Student: The target is MtrB, a transcription attenuation protein from Bacillota.

Its sequence: MDEYIVVKALENGVNIIGLTSGKDTKFHHTEKLDKGEVFLAQFTDVTTAIKINGAAEIYTKHGKLMSDAR

The starting nanobody, numbered sequentially along the chain: QVQLVESGGGLVQAGGSLRLSCAASGRLDNINILGWFRQAPGKEREFVAAIFRVIGIAYYADSVKGRFTISRDNAKNTVYLQMNSLKPEDTAVYYCAASTVLKLNDFKEENINYWGQGTQVTVSS

A model of the two together, with the target as the first chain:
Amino acid sequence: MDEYIVVKALENGVNIIGLTSGKDTKFHHTEKLDKGEVFLAQFTDVTTAIKINGAAEIYTKHGKLMSDAR
Amino acid sequence: QVQLVESGGGLVQAGGSLRLSCAASGRLDNINILGWFRQAPGKEREFVAAIFRVIGIAYYADSVKGRFTISRDNAKNTVYLQMNSLKPEDTAVYYCAASTVLKLNDFKEENINYWGQGTQVTVSS
Repeated sequence: MDEYIVVKALENGVNIIGLTSGKDTKFHHTEKLDKGEVFLAQFTDVTTAIKINGAAEIYTKHGKLMSDAR
Repeated sequence: QVQLVESGGGLVQAGGSLRLSCAASGRLDNINILGWFRQAPGKEREFVAAIFRVIGIAYYADSVKGRFTISRDNAKNTVYLQMNSLKPEDTAVYYCAASTVLKLNDFKEENINYWGQGTQVTVSS
């Protein structure tokens, strides 16, 4: 079963960045959200970490988190 | 390969409440967002409410916010729409909808993969 988060942008220009985390962390792709936009982000074999640049609400199956401004 | 079956529609007086159900069956593993649209006579089908299938986070059209609540029961693969404080303007055929899109802003009529047959809600004044 794949893991998920839902990200709601609280400001314009929030970036959601899929990464392969390790010694040499690699960028794979980015989604840009403007204020009020909502995105379902998946962890996969390639995307092992998700970085959020910008103010957002982050919803997980375990609860709500907040990211700070960059 | 997904079937959506609505139930719970009917006739209700203004100010009343009604609960719609949408039973989903089939292969749901690619379905990310479930929700409701409605179509009043002579109008375009419009978004009402949506919920992310795997996390259960919900969103609403401004016209129903505070009056309608969408929820889910993953054990039954069923989505509900609790409609309170109903107005004659809520009279419409309500359709359950399912989509593979990942972004809520893309949950709109042209991106819906599966539709239910619809259930009539009539709110009398």

Where is the site?

Tutor: Mainly on the target's strands, around Y4 to K8, K32 to Q42, and Y59 to K61. Every structure and binding outcome here is computed, with nothing measured. Each step makes substitutions in the template, the best nanobody so far.

Student: What about F52K and I57R, in CDR2?

Tutor: The starting design has no reliable placement on the target, so the old contacts are unknown. The variant ranks lower and is also unplaced, leaving no structural explanation.

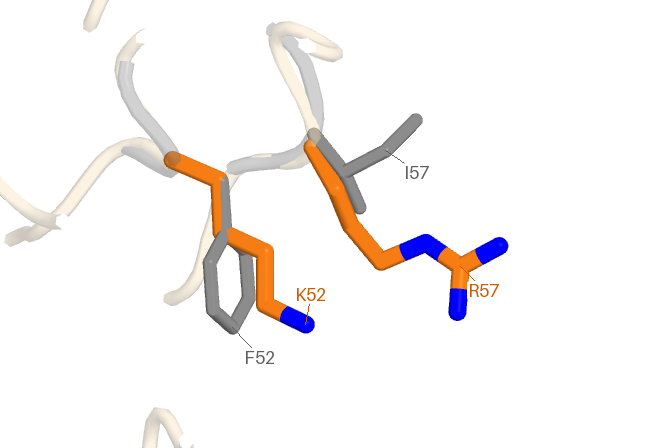
F52K and I57R, with old side chains gray and new ones orange; target residues, blue in close-ups, are too distant to appear. These views use one predicted model apiece and draw its polar contacts as dashes; the text counts only contacts that most of the models share.

Student: N32S, Y59D and L104R, one in each CDR?

Tutor: They are predicted to weaken binding. Two hydrophobic side chains become charged, but without a dependable pose the cause is unclear.

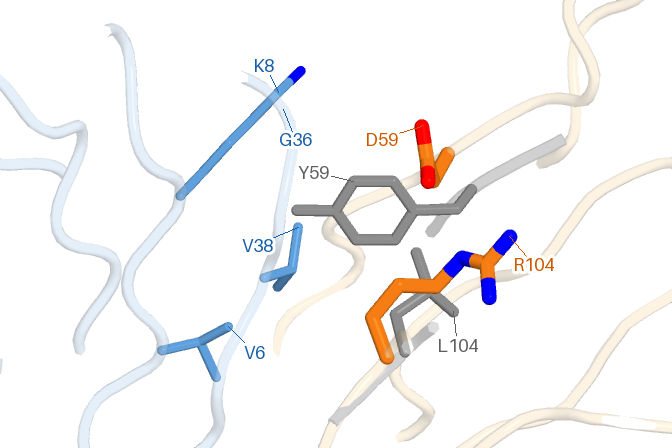
L104R and Y59D with target V6, K8, G36 and V38.

Student: F52W, I55V and L102I?

Tutor: This ranks lower. All three stay hydrophobic while changing shape, and the placement remains uncertain.

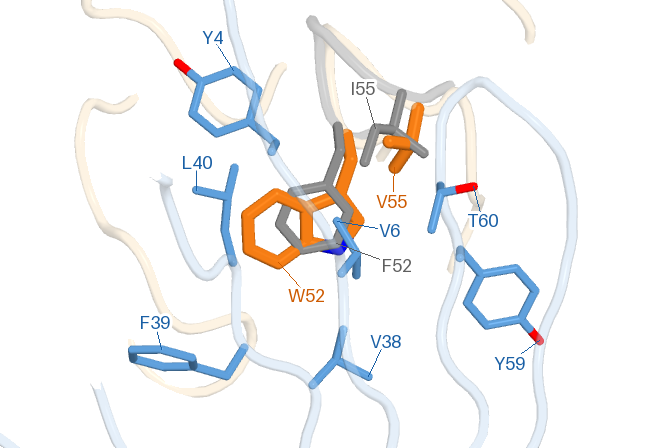
I55V and F52W with target Y4, V6, V38 and L40.

Student: N32K with I57L?

Tutor: The ranking is about level. No convincing interface emerges, and the template stays.

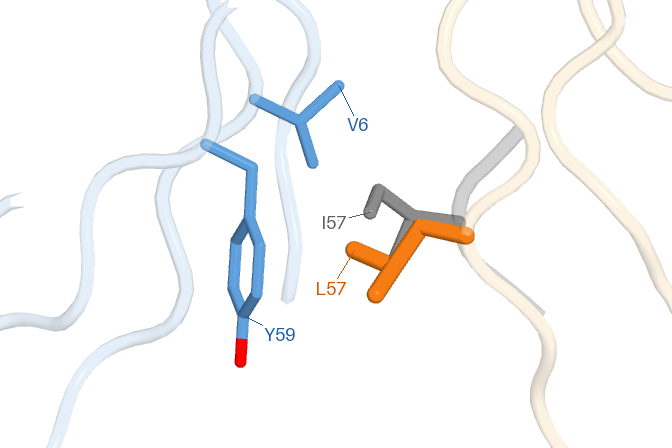
I57L with target V6 and Y59.

Student: I55F, L104M and N105H?

Tutor: Predicted binding weakens, with no trustworthy contacts to say why.

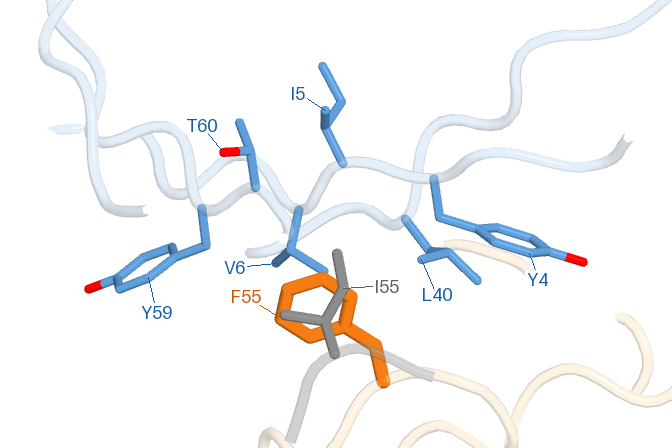
I55F with target Y4, V6, Y59 and T60.

Student: F52R and V54I, in CDR2?

Tutor: They rank lower. An aromatic ring gives way to a charge and valine grows slightly, but the pose is too uncertain to blame either.

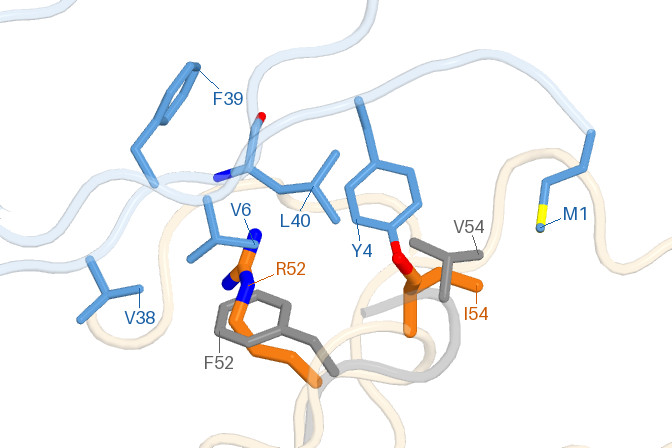
F52R and V54I with target Y4, V6, V38 and L40.

Student: Y59L and L104V?

Tutor: These smaller side chains rank below the template, again without a settled pose.

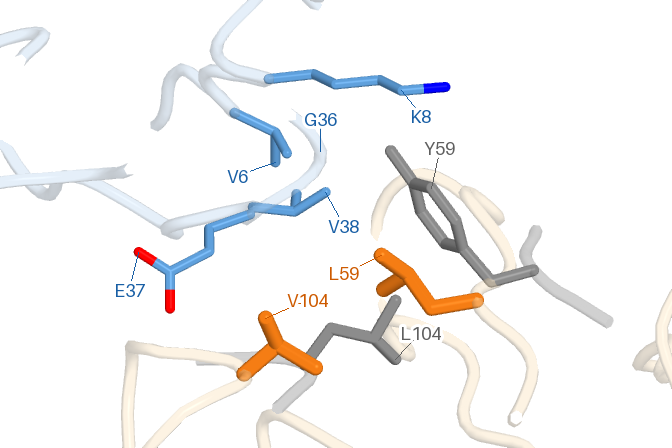
Y59L and L104V with target V6, K8 and V38.

Student: F52V in CDR2, with N105Q in CDR3?

Tutor: The pair ranks far higher and becomes the template, now with a defined interface. V52 only grazes target V6, V38 and L40. Q105 lies against target E37 and hydrogen-bonds to the backbone of V38. Glutamine's extra length may bring its amide within reach, though the two substitutions aren't separated.

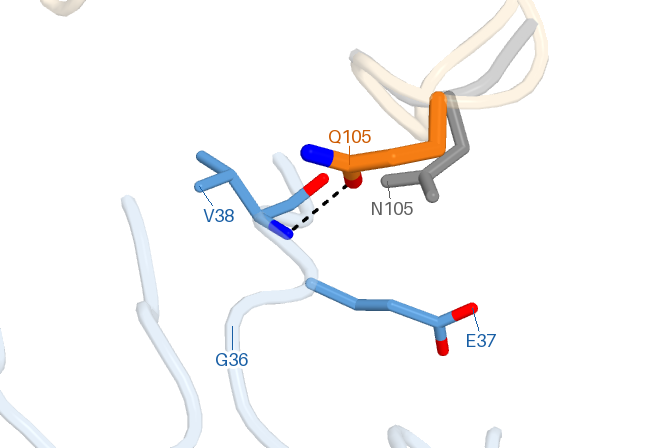
N105Q with target G36, E37 and V38.

Student: L102K and K103R? What do the old residues touch?

Tutor: L102 rests on target F39, L40 and Q42, sharing a backbone hydrogen bond with L40. K103 meets target L33 and F39 and forms a salt bridge with E37. The ranking hardly moves, so the template stays. K102 keeps F39 and the backbone bond, and hydrogen-bonds to Q42. R103 bridges target E31 and E37 and bonds to the K32 backbone. The polar gains may just offset lost packing.

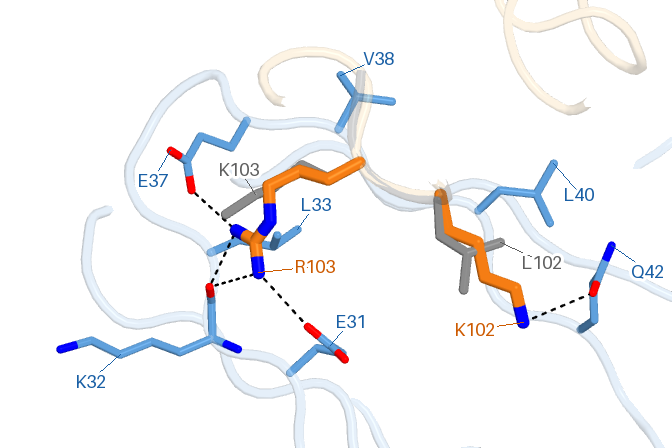
K103R and L102K with target E31, E37, L40 and Q42.

Student: N32L and L102D?

Tutor: N32, in CDR1, touches target L40, and L102 covers F39, L40 and Q42. The variant ranks lower. L32 reaches target Y4 as well as L40, but D102 retains only F39 and the backbone bond, and binder I57 loses target V38. A short, charged aspartate probably covers this surface poorly, outweighing gains elsewhere.

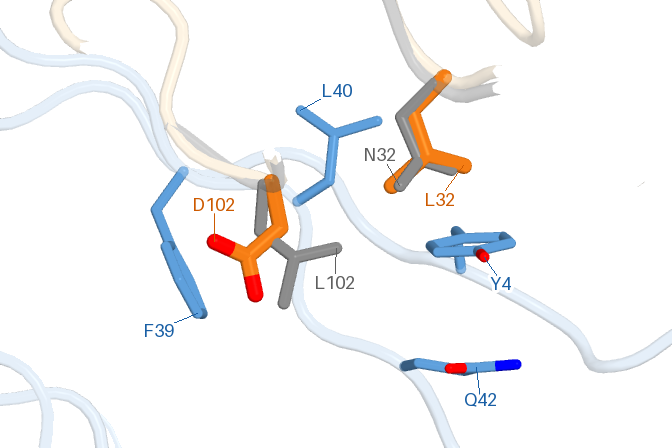
L102D and N32L with target Y4, F39, L40 and Q42.

Student: L102S and L104K?

Tutor: Both leucines bond backbone to backbone with a target strand, L102 at L40 and L104 at V38, and their side chains lie against it. The change is predicted to weaken binding greatly, and the pose becomes unreliable. Presumably a tiny serine and a charged lysine cannot replace that hydrophobic cover.

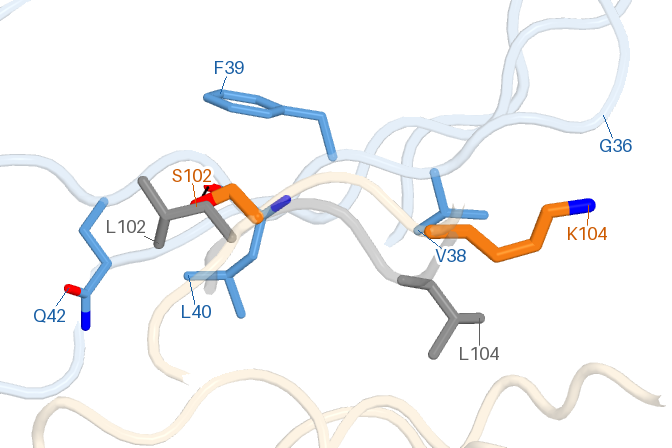
L102S and L104K with target V38, F39, L40 and Q42.

Student: I55M and L104P?

Tutor: I55 sits against target V6 and Y59, while L104 pairs with target V38. This ranks far lower, with no dependable placement. Proline lacks a backbone NH and fits strands poorly, so it plausibly disrupts the pairing, although methionine may contribute.

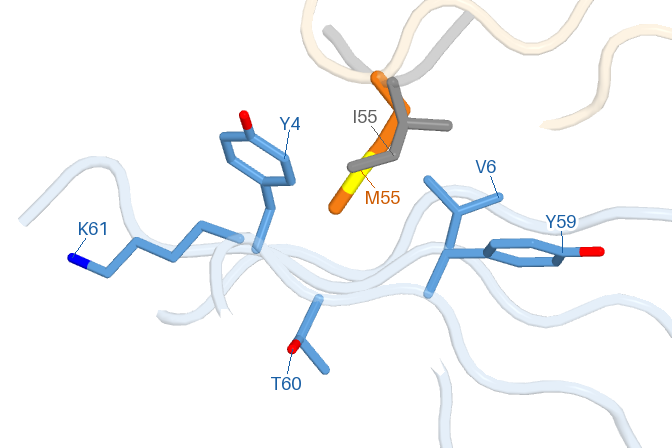
I55M with target Y4, V6, Y59 and T60.

Student: T100N, L102R and Q105N, all in CDR3?

Tutor: T100 has no lasting target contact, L102 covers target F39 to Q42, and Q105 meets E37 and the V38 backbone. The ranking falls a long way. Yet R102 keeps the backbone bond and adds a hydrogen bond to Q42, N105 keeps glutamine's partners, and N100 stays off the target. The contacts don't explain the drop.

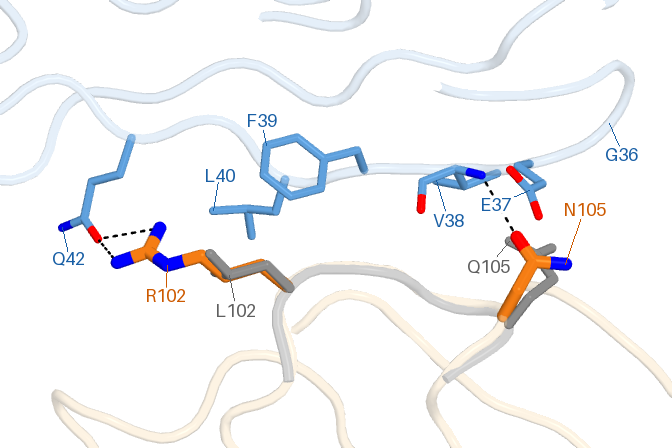
L102R and Q105N with target E37, V38, L40 and Q42.

Student: V52Y, T100S and Q105N?

Tutor: V52 brushes target V6, V38 and L40, T100 has no stable partner, and Q105 bonds to the V38 backbone. Binding is predicted to weaken. Y52 sits more fully on the same three residues and bonds to the V38 backbone, while N105 loses that bond and S100 stays clear. Neighbouring CDR2 contacts shift too. Shortening 105 or altering 100, as in the previous step, may be the cost.

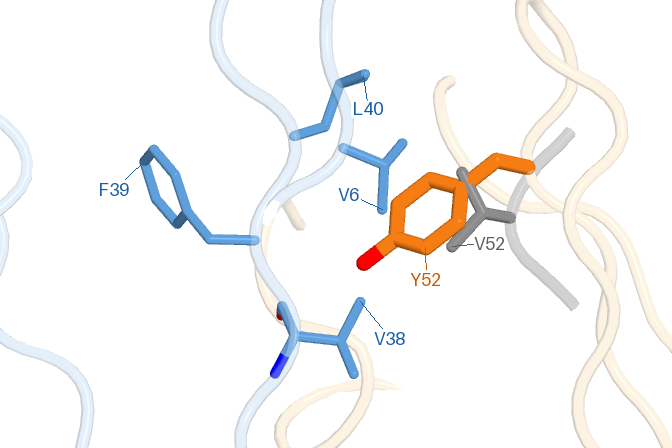
V52Y with target V6, V38, F39 and L40.

Student: L102V and Q105V?

Tutor: L102 lies along target F39 to Q42, and Q105 against E37 and the V38 backbone. The pair ranks far lower and loses its defined pose. Valine's side chain cannot hydrogen-bond at 105 and reaches less far at 102, and either could matter.

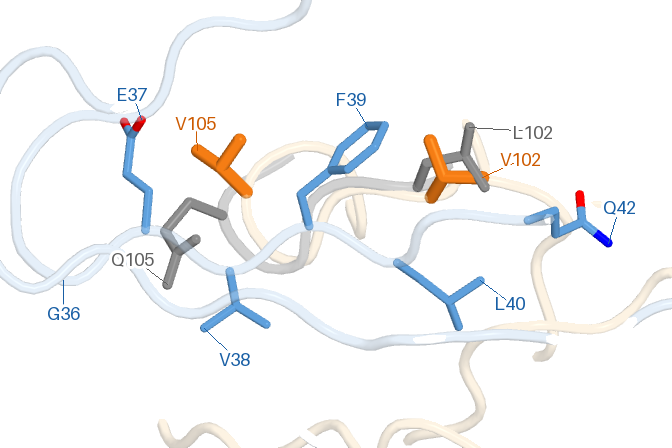
L102V and Q105V with target E37, V38, F39 and L40.

Student: V52F, I57V and L102R?

Tutor: V52 skims target V6, V38 and L40, I57 touches target V6, V38 and Y59, and L102 covers F39 to Q42. This ranks higher and becomes the template. F52 settles onto the patch valine only skimmed. V57 gives up V38, which binder Y59 now meets. R102 retains F39 and the backbone pairing, adding hydrogen bonds to Q42 and the L40 backbone. Fuller packing and these bonds may both help. With the original F52 restored, N105Q looks like the likelier source of the earlier leap.

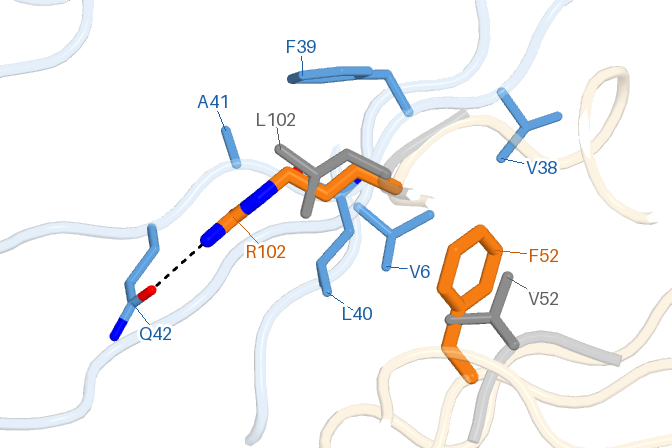
L102R and V52F with target V6, V38, L40 and Q42.

Student: N32H and Y59F?

Tutor: N32 touches target L40, and binder Y59 touches target V38. The pair is predicted to strengthen binding and is carried forward. Both keep their partners, and R102 even loses its extra bond to the L40 backbone, so the contacts offer little explanation. Perhaps a ring at 32 and a less polar ring at 59 suit these hydrophobic neighbours.

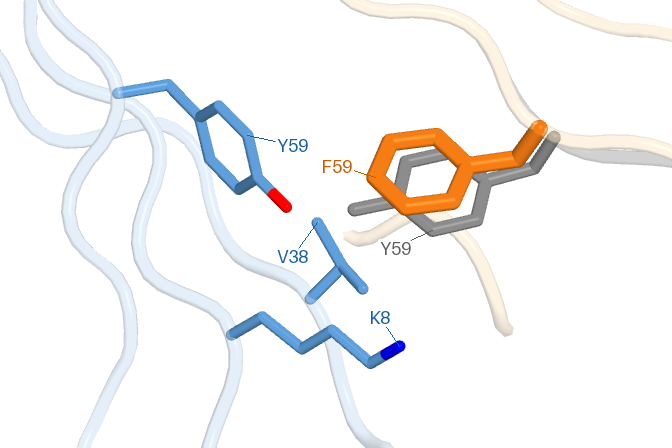
Y59F with target K8, V38 and Y59.

Student: K103N and Q105M?

Tutor: K103 forms a salt bridge with target E37, and Q105 now bonds to the backbones of target G36 and V38. The variant ranks lower. N103 touches F39 but offers E37 only a hydrogen bond, and M105 rests on E37 without those backbone bonds. Losing the charge, the amide or both probably accounts for it.

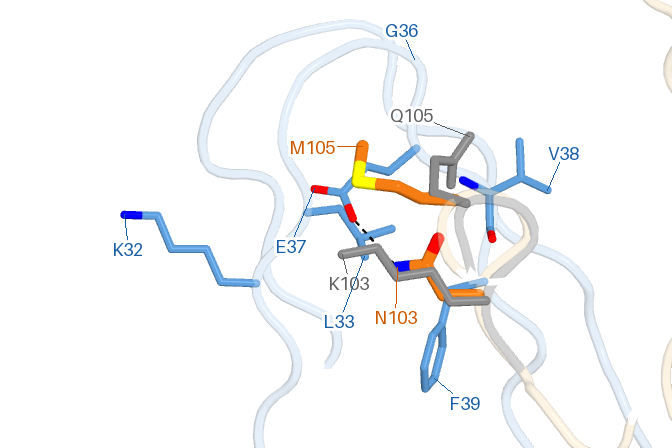
K103N and Q105M with target G36, E37, V38 and F39.

Student: Which design is best overall?

Tutor: The template carrying N32H, I57V, Y59F, L102R and N105Q. It ranks far above the start, with a confidently predicted interface.

Its sequence: QVQLVESGGGLVQAGGSLRLSCAASGRLDNIHILGWFRQAPGKEREFVAAIFRVIGVAFYADSVKGRFTISRDNAKNTVYLQMNSLKPEDTAVYYCAASTVRKLQDFKEENINYWGQGTQVTVSS

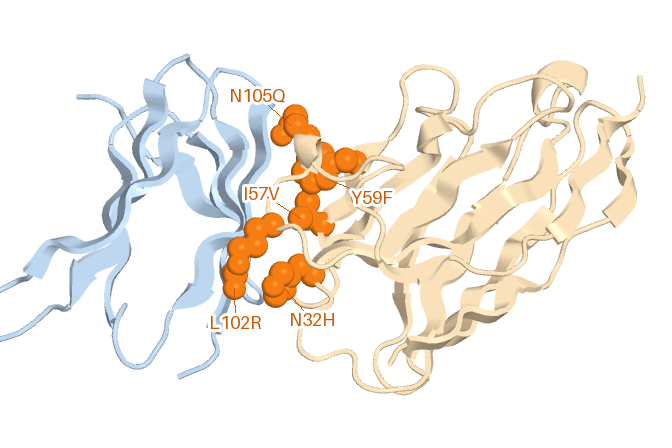
The final complex, with the target pale blue, the binder pale orange and side chains that differ from the start as orange spheres.

Student: What does this target want from a binder?

Tutor: The predictions favor a CDR3 running along the target's strand, with binder 102 and 104 bonding backbone to backbone with target L40 and V38. They favor a long side chain at 102, such as arginine reaching target Q42, a positive charge at 103 for target E37, leucine at 104, and glutamine at 105 for the target's G36 and V38 backbone.

Alongside, they favor hydrophobic CDR2 residues, F52, V54, I55, V57 and F59, covering target Y4, V6, V38, L40 and Y59, with binder H32 against L40.

They disfavor short side chains at 102, proline or charge at 104, and replacing Q105 or T100. Since substitutions always came in groups, each preference is an inference.